An antibody Fv against catechol 2,3-dioxygenase

We began with an antibody Fv modelled across a largely helical, acidic face of catechol 2,3-dioxygenase from Enterobacterales. Every structure and change in binding described here was predicted by computation, and none was observed in an experiment.

The target: MAVTHGVQHIGLAVSNLEESAAFFTDLLGWQEVKRREDYPAIFVKDEALTLTLWKTQTEEPVQFNRKNNVGLHHLALRVETKDGLYEILEVLKAHQVEIEFEPTLIREGPSMHMMCYEPSGIRIEFYYPG

The starting design: VH: QVQLQESGPGLVKPSETLSLTCTVSGFKVKHYDLHWVRQAPGKGLEWLGVIKLTGNTHYNTPFTSRLTISVDTSKNQFSLKLSSVTAADTAVYYCARISGILDDHWGQGTLVTVSS VL: EIVLTQSPDFQSVTPKEKVTITCRASQSVSNALHWYQQKPDQSPKLLIKHASTLLSGIPSRFSGSGSGTDFTLTINSLEAEDAATYYCQQLKSYPYTFGQGTKLEIK

Structure prediction before any mutation:
């Protein structure tokens, strides 16, 4: 019935392009698959999702704010195991990533999630469905 | 607090294997990308390779057949082995934690001389 | 492999003068270009990451600019302690090559 079939990619405007790309490639094991020199932009992917990261065009960008700005509230990434969720937490802490909350049950479970902010301040959720 | 320190033999004979260990404190090796860089006396810096937190390795082209970088998580160390050395491998060897997000941390370097 | 060529190889400089060091890449590295300072018998010290981002604790007289293939490190008012060798490094693609270095000495 739906005429669309999933997500082709998600474009994110980022203020710290190299650091935001490194969050995915260096901390989460994603692959950098393309760069655009002119914007600039860096495209990264895991096995299921492509993110296109686009540098903001001003030195004083408006900060991400889920409560004030129409747009993205958060991006949720699936994690396959409970242990994987906790290992992500340890890597994020080791790299001084801002953690909003650590792994916790969603209601009575079995799903668990955690929330952080990537280097440009975009809100990222890691979601273990159970 | 974050510290890295290279250790190993300062003298290695030609054709043998150069083996160095980087002992770290203030962080766990399993959570970071870890690099080796060398500098021949009076010369510039030469990047040797990296072991990524995923376990994947990447080596500079001249070294792909001779270089191994590995991690020992139980000892919180990472190491370099360079086989079949010659006098051209005489250098100060540095271990480093280089991050796309955090500041760099480098060891103080250790001189390895390749000589009969 | 991306080759980085620095200019000049060597420069003798008077304190308080402006110093400019260039790094040219054989192909585009976007802004994935770092600058290091190395003093005699010391480890390299990261000054600038991603072409223009000054690290915490580095004096504001240091600045970096450029993208693509042409990059510049500037010291706007040289201090005596800035006598060192400076290296650029690209981190766009493996191998993560360094430039050959630029040595600054004080007159």
């Amino acid at each position: 019935m739906a005429v669309t079939h999933g997500v082709q990619h998600i474009g994110l405007a980022v203020s710290n392009l190299e650091e935001s790309a490194a969050f995915f490639t260096d901390l989460l094991g994603w692959q950098e698959v393309k760069r655009r020199e002119d914007y600039p932009a860096i495209f990264v992917k895991d096995e299921a999702l492509t993110l296109t990261l686009w540098k903001t065009q001003t030195e004083e960008p408006v900060q991400f704010n889920r409560k004030n700005n129409v747009g993205l509230h958060h991006l949720a990434l699936r994690v396959e195991t409970k242990d994987g969720l906790y290992e992500i937490l340890e890597v994020l802490k080791a790299h001084q990533v801002e953690i909003e909350f650590e792994p916790t049950l969603i209601r009575e479970g079995p799903s668990m999630h955690m929330m952080c902010y990537e280097p440009s301040g975009i809100r990222i959720e890691f979601y273990y469905p159970g | 607090q974050v510290q890295l320190q290279e250790s190993g033999p300062g003298l290695v004979k030609p054709s043998e294997t150069l083996s160095l260990t980087c002992t770290v404190s203030g962080f766990k090796v399993k959570h970071y990308d870890l690099h080796w860089v060398r500098q021949a006396p009076g010369k510039g810096l030469e990047w040797l390779g990296v072991i990524k937190l995923t376990g994947n390795t990447h080596y500079n082209t001249p070294f792909t057949s001779r270089l191994t970088i590995s991690v020992d998580t139980s000892k919180n160390q990472f190491s370099l082995k360079l086989s079949s050395v010659t006098a051209a491998d005489t250098a100060v060897y540095y271990c480093a934690r280089i991050s796309g997000i955090l500041d760099d941390h480098w060891g103080q370097g250790t001189l390895v001389t390749v000589s009969s | 492999e991306i080759v980085l060529t620095q200019s000049p190889d060597f420069q003798s400089v008077t304190p308080k003068e402006k110093v400019t060091i260039t790094c040219r890449a054989s192909q585009s590295v976007s802004n994935a270009l770092h600058w290091y300072q190395q003093k005699p018998d010391q480890s390299p010290k990261l000054l600038i990451k991603h072409a223009s981002t000054l690290l915490s604790g580095i004096p504001s007289r240091f600045s970096g600019s450029g993208s693509g293939t042409d990059f510049t490190l500037t010291i706007n008012s040289l201090e005596a302690e800035d006598a060192a060798t400076y290296y650029c490094q690209q981190l766009k693609s493996y191998p993560y090559t360094f430039g050959q270095g630029t040595k600054l000495e004080i007159k």

Numbering runs sequentially along each chain and follows no antibody scheme. The first heavy-chain binding loop, CDR-H1, lay along the target helix running from E87 to H95. Heavy L53 and I101 rested against target L27, and next to them heavy K52 formed a salt bridge with target D26. The light chain covered a charged patch made of target E18, E19, R35 and E37. Each trial was compared with the best design so far, which we will call the template.

1. Heavy S99D, in CDR-H3, left predicted binding about the same. The serine had only grazed target H95, whereas the aspartate hydrogen-bonded to it. The cost of stripping water from a carboxylate may have cancelled that gain, and the template kept its serine.

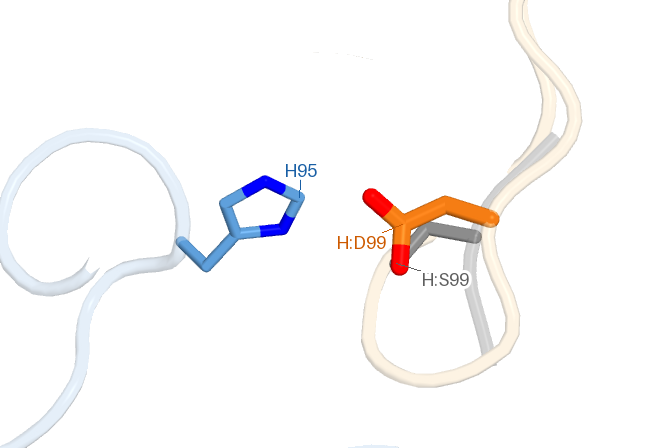
Heavy S99D beside target H95, with the old side chain in gray, the new one in orange and the target in blue. Here and below, any dashes link polar atoms that lie close in one sampled model; the text counts only contacts that most of the models share.

2. Heavy D33G in CDR-H1, together with heavy L53E in CDR-H2, was strongly disfavored by the calculation. The aspartate had sat near the like charge of target D26, and the leucine against target L27. The variant could not be placed reliably. Putting a glutamate on a hydrophobic spot beside an acid was a plausible cause, but the effects of the two substitutions could not be separated.

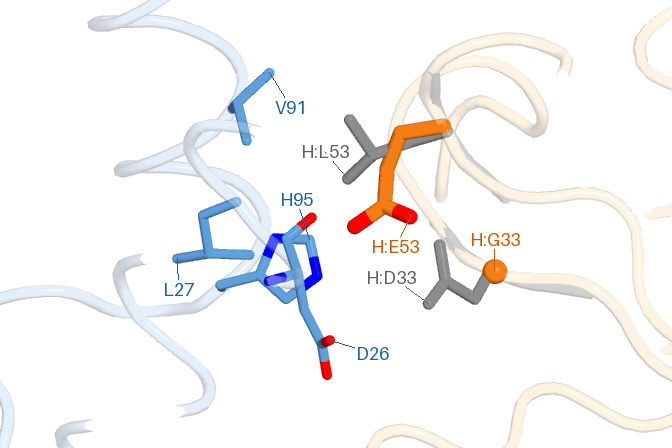
Heavy D33G and L53E laid onto the template's pose, near target D26, L27, V91 and H95.

3. Heavy Y32F in CDR-H1 and light K92R in CDR-L3 were together predicted to improve binding. The phenylalanine stayed against target A94 and H95, giving up the tyrosine's hydrogen bond to the A94 backbone. The arginine, like the lysine before it, leaned on target R35 despite their like charges, and it added a salt bridge to target E32. That bridge may have helped, though neither substitution was tested alone. Both entered the template.

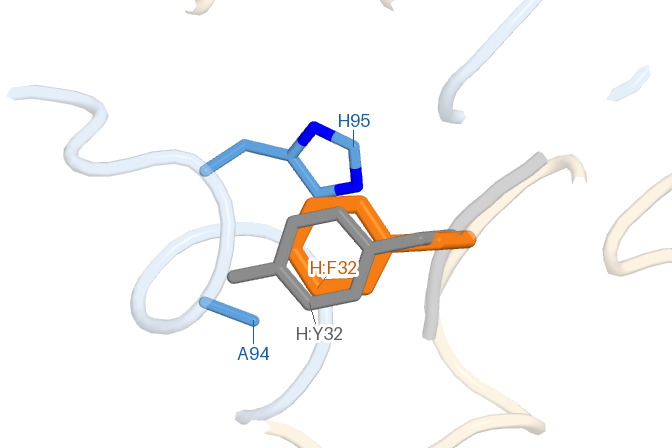
Heavy Y32F with target A94 and H95.

4. With heavy L53H and, in CDR-L1, light A32L, predicted affinity decreased sharply. In the template, heavy L53 had covered target L27, while light A32 had just brushed target E18 and R35. No trustworthy pose emerged, so there were no new contacts to tell us which substitution was responsible. The pair was dropped.

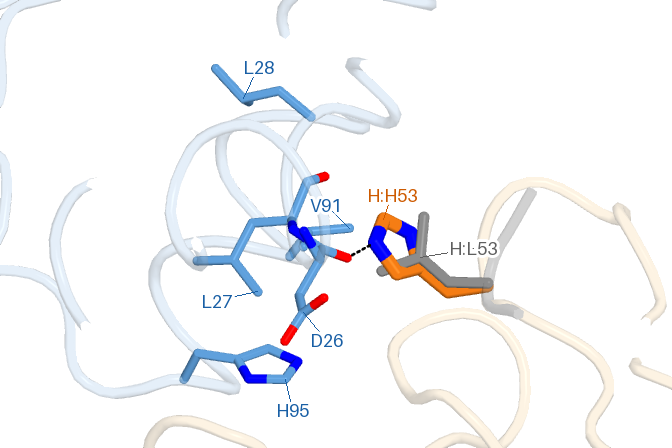
Heavy L53H among target D26, L27, L28, V91 and H95.

5. Heavy H31R, in CDR-H1, was predicted to impair binding severely. The histidine had hydrogen-bonded to target E87 and nestled against E90, V91 and A94. Arginine might seem a natural partner for those glutamates, yet the model found no dependable placement for the variant. Perhaps a compact ring fitted this helix surface better than a long, flexible cation.

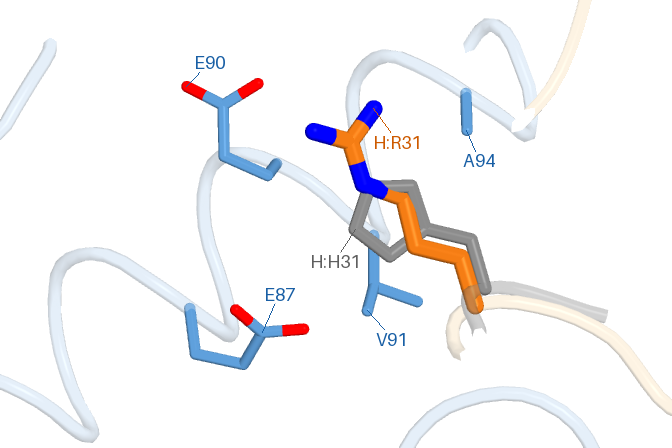
Heavy H31R laid onto the template's pose, beside target E87, E90, V91 and A94.

6. Heavy G100K, in CDR-H3, increased predicted affinity. The glycine's backbone hydrogen bond to target D26 gave way to lysine packing against target A22. Elsewhere, heavy K30 and H31 let go of target E87, and heavy I101 left target F23. With those losses, the contacts alone did not explain the gain, although extra positive charge may have suited this acidic face. The lysine was carried forward.

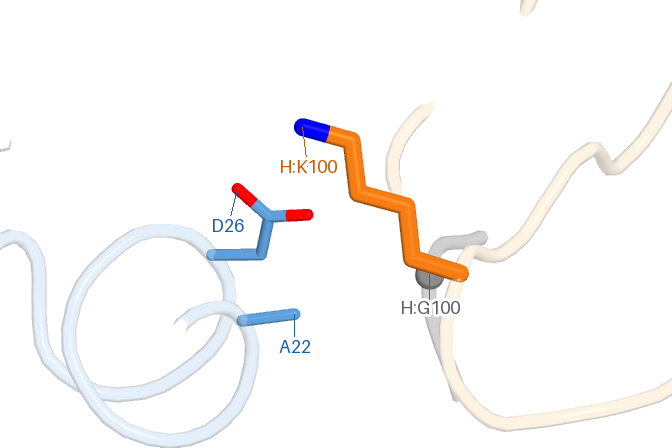
Heavy G100K with target A22 and D26.

7. Heavy I101R, one step along the loop, was disfavored by the calculation. The isoleucine had lain against target E19, A22 and L27. The arginine still touched E19 and hydrogen-bonded to the backbone of target H95 and Q96, but it abandoned A22 and L27. The polar bonds apparently did not repay the lost hydrophobic packing, and the isoleucine stayed.

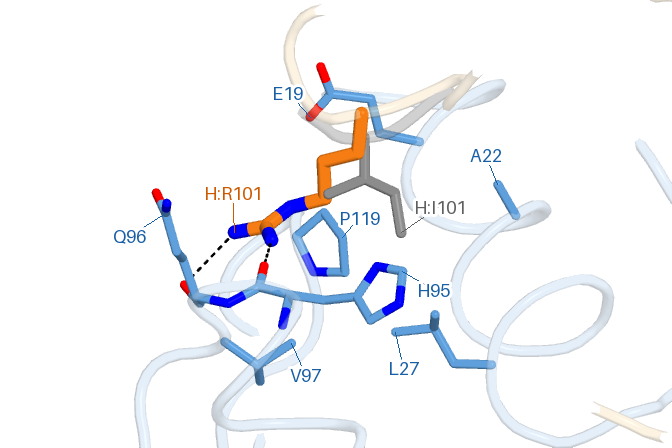
Heavy I101R amid target residues including E19, A22, L27, H95 and Q96.

8. Heavy H31R combined with heavy S99G decreased predicted affinity. The antibody adopted a different pose, in which residue 31 left target E90, V91 and A94 and formed salt bridges with target E18 and E37, close to P40 and the like-charged R35. Heavy residue 99 now skimmed target E19 instead of H95. Attractive new salt bridges did not make for a better interface overall, and neither substitution was kept.

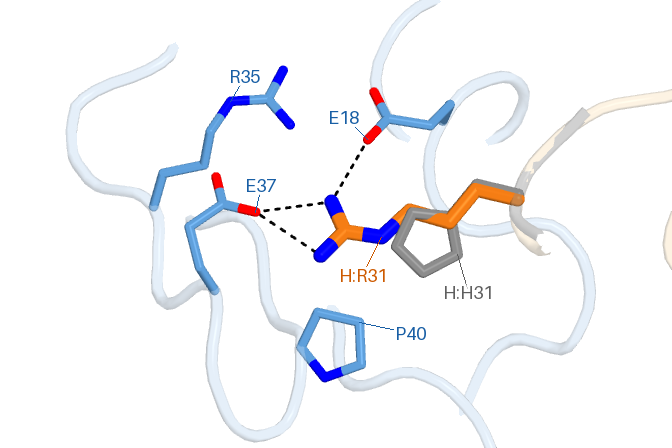
Heavy H31R near target E18, R35, E37 and P40, with the old binder laid onto the new pose.

9. Heavy K52G in CDR-H2, with light S28R in CDR-L1, was predicted to impair binding greatly. The lysine's salt bridge to target D26 vanished, and the glycine made no lasting contact in its place. On the light chain, a hydrogen bond to target E37 became simple packing. The lost bridge looked the likelier cause, though this trial alone could not establish that.

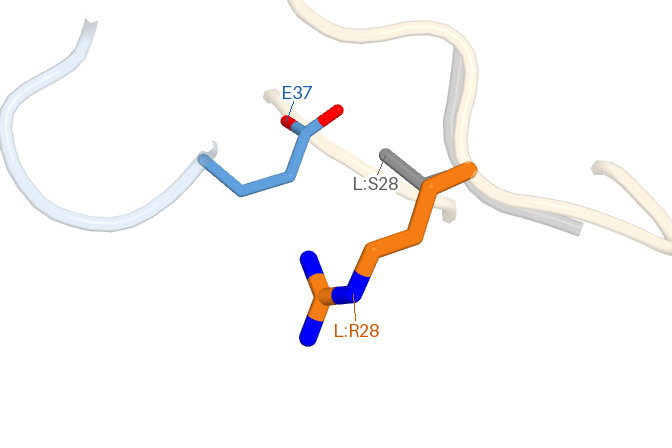
Light S28R beside target E37.

10. Light S28R by itself left predicted affinity essentially unchanged, and the template stood. The arginine again lay against target E37 in place of the serine's hydrogen bond, forming no salt bridge, and heavy L53 slipped off target L27. Since all this was tolerated, the large penalty in the previous trial pointed to heavy K52G.

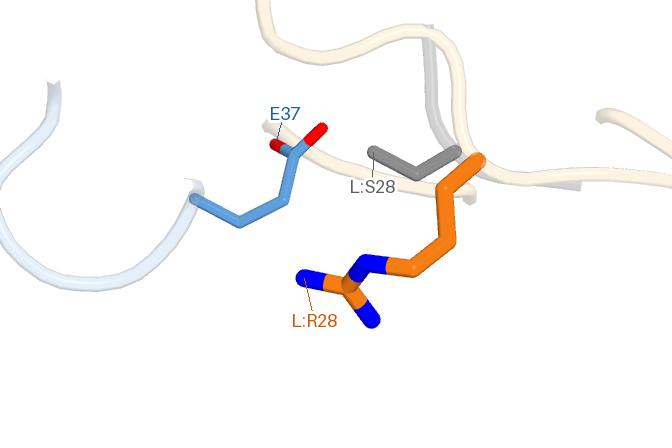
Light S28R with target E37.

11. Heavy T54Q in CDR-H2 and heavy K100P in CDR-H3 were jointly disfavored by the calculation. The threonine had scarcely reached target G29, whereas the glutamine hydrogen-bonded to the backbone of target D26. The proline retained the contact with target A22 and also met D26. Losing a positive charge or stiffening the loop may have outweighed these additions, but a cost from the glutamine could not be excluded. The pair was set aside.

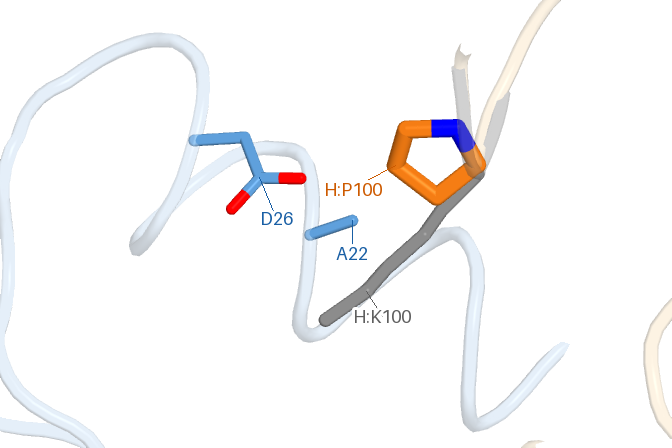
Heavy K100P with target A22 and D26.

12. Light A32L, this time alone, was favored by the calculation and joined the template. The alanine had hardly reached target E18, but the leucine settled against it, presumably filling spare room. Light S30 gained a hydrogen bond to E18, and heavy K30 and H31 recovered their bonds to target E87. In exchange, hydrogen bonds were lost from light S28 to target E37, light S30 to target R35, and the heavy H31 backbone to target H95. Some of the benefit may thus have come from a small resettling of the whole interface.

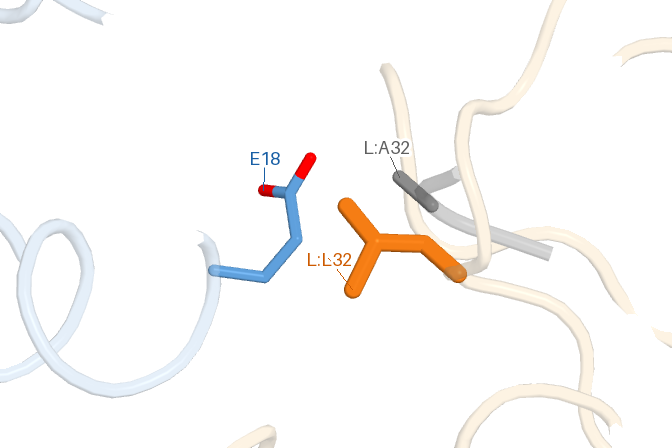
Light A32L beside target E18.

13. Heavy L53H on its own caused a large decrease in predicted affinity. The histidine kept the leucine's contact with target L27, reached V91, and hydrogen-bonded to the backbone of D26 and L27. However, heavy K52 lost its salt bridge to target D26, which paired with heavy K100 instead, and heavy H31 lost its bond to target E87. A polar ring here seemed to disturb its neighbors, which probably also accounted for trial 4.

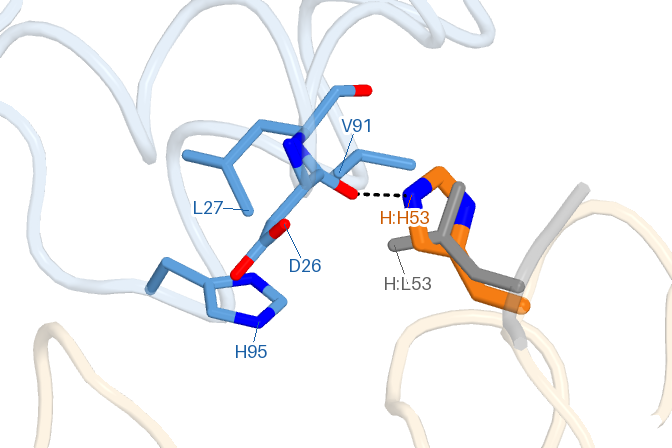
Heavy L53H with target D26, L27, V91 and H95.

14. Heavy H31Y with heavy F32Y made little difference to predicted binding. The tyrosine at 31 stayed against target E90 and V91 but lacked the histidine's contacts with E87 and A94. The tyrosine at 32 restored the hydrogen bond to the target A94 backbone, and heavy L53 shifted from target L27 to V91. Gains and losses may have balanced, and the template was retained.

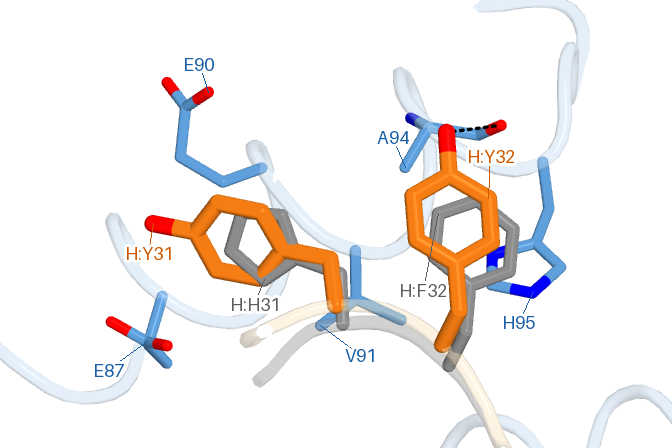
Heavy H31Y and F32Y along target E87, E90, V91, A94 and H95.

15. Heavy L53S was heavily disfavored by the calculation. The small serine gave up the packing against target L27 and only brushed D26. As with histidine, the links from heavy K52 to target D26 and from heavy H31 to target E87 broke, and light R92 also parted from target E32. A new salt bridge from heavy K28 to target E90 evidently did not compensate. The leucine's hydrophobic bulk probably helped to keep the surrounding polar contacts aligned.

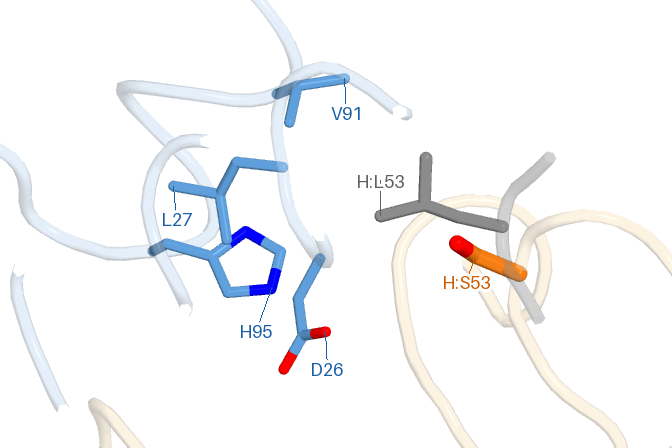
Heavy L53S with target D26, L27, V91 and H95.

The best design overall was the template from trial 12, carrying heavy Y32F and G100K with light A32L and K92R. It was predicted to bind far better than the starting design, and its interface was modelled with confidence.

Its sequence: VH: QVQLQESGPGLVKPSETLSLTCTVSGFKVKHFDLHWVRQAPGKGLEWLGVIKLTGNTHYNTPFTSRLTISVDTSKNQFSLKLSSVTAADTAVYYCARISKILDDHWGQGTLVTVSS VL: EIVLTQSPDFQSVTPKEKVTITCRASQSVSNLLHWYQQKPDQSPKLLIKHASTLLSGIPSRFSGSGSGTDFTLTINSLEAEDAATYYCQQLRSYPYTFGQGTKLEIK

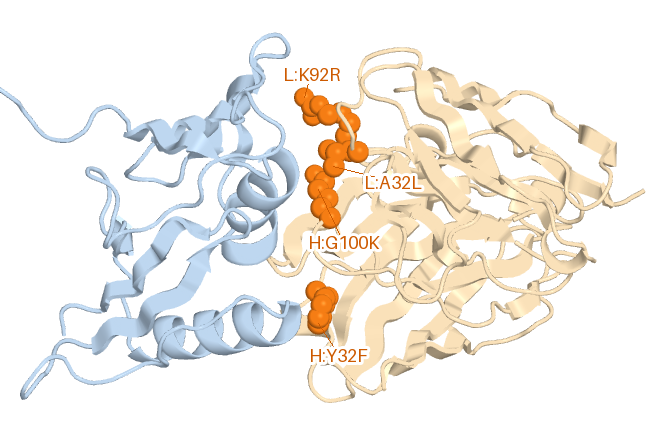
The final complex, with the target in pale blue, the binder in pale orange and the side chains that differ from the start as orange spheres.

So what did this target want from a binder? At the center, the predictions favored aliphatic side chains at heavy 53 and 101, around target L27 and A22, with a lysine at heavy 52 to pair with target D26. Along the helix from target E87 to H95, they favored rings at heavy 31 and 32, with some latitude in which rings. They preferred lysine to glycine at heavy 100, and leucine to alanine at light 32, against target E18. Arginine at light 92 reached target E32, although it was favored only as part of a pair with heavy F32. Heavy 99 and light 28 each tolerated a charged replacement without benefit.

The predictions argued against polar residues at heavy 53, removal of the lysine at heavy 52, and arginine at heavy 31 or 101. Even on this acidic surface, an extra positive charge or hydrogen bond was disfavored when it came at the expense of a well-packed side chain.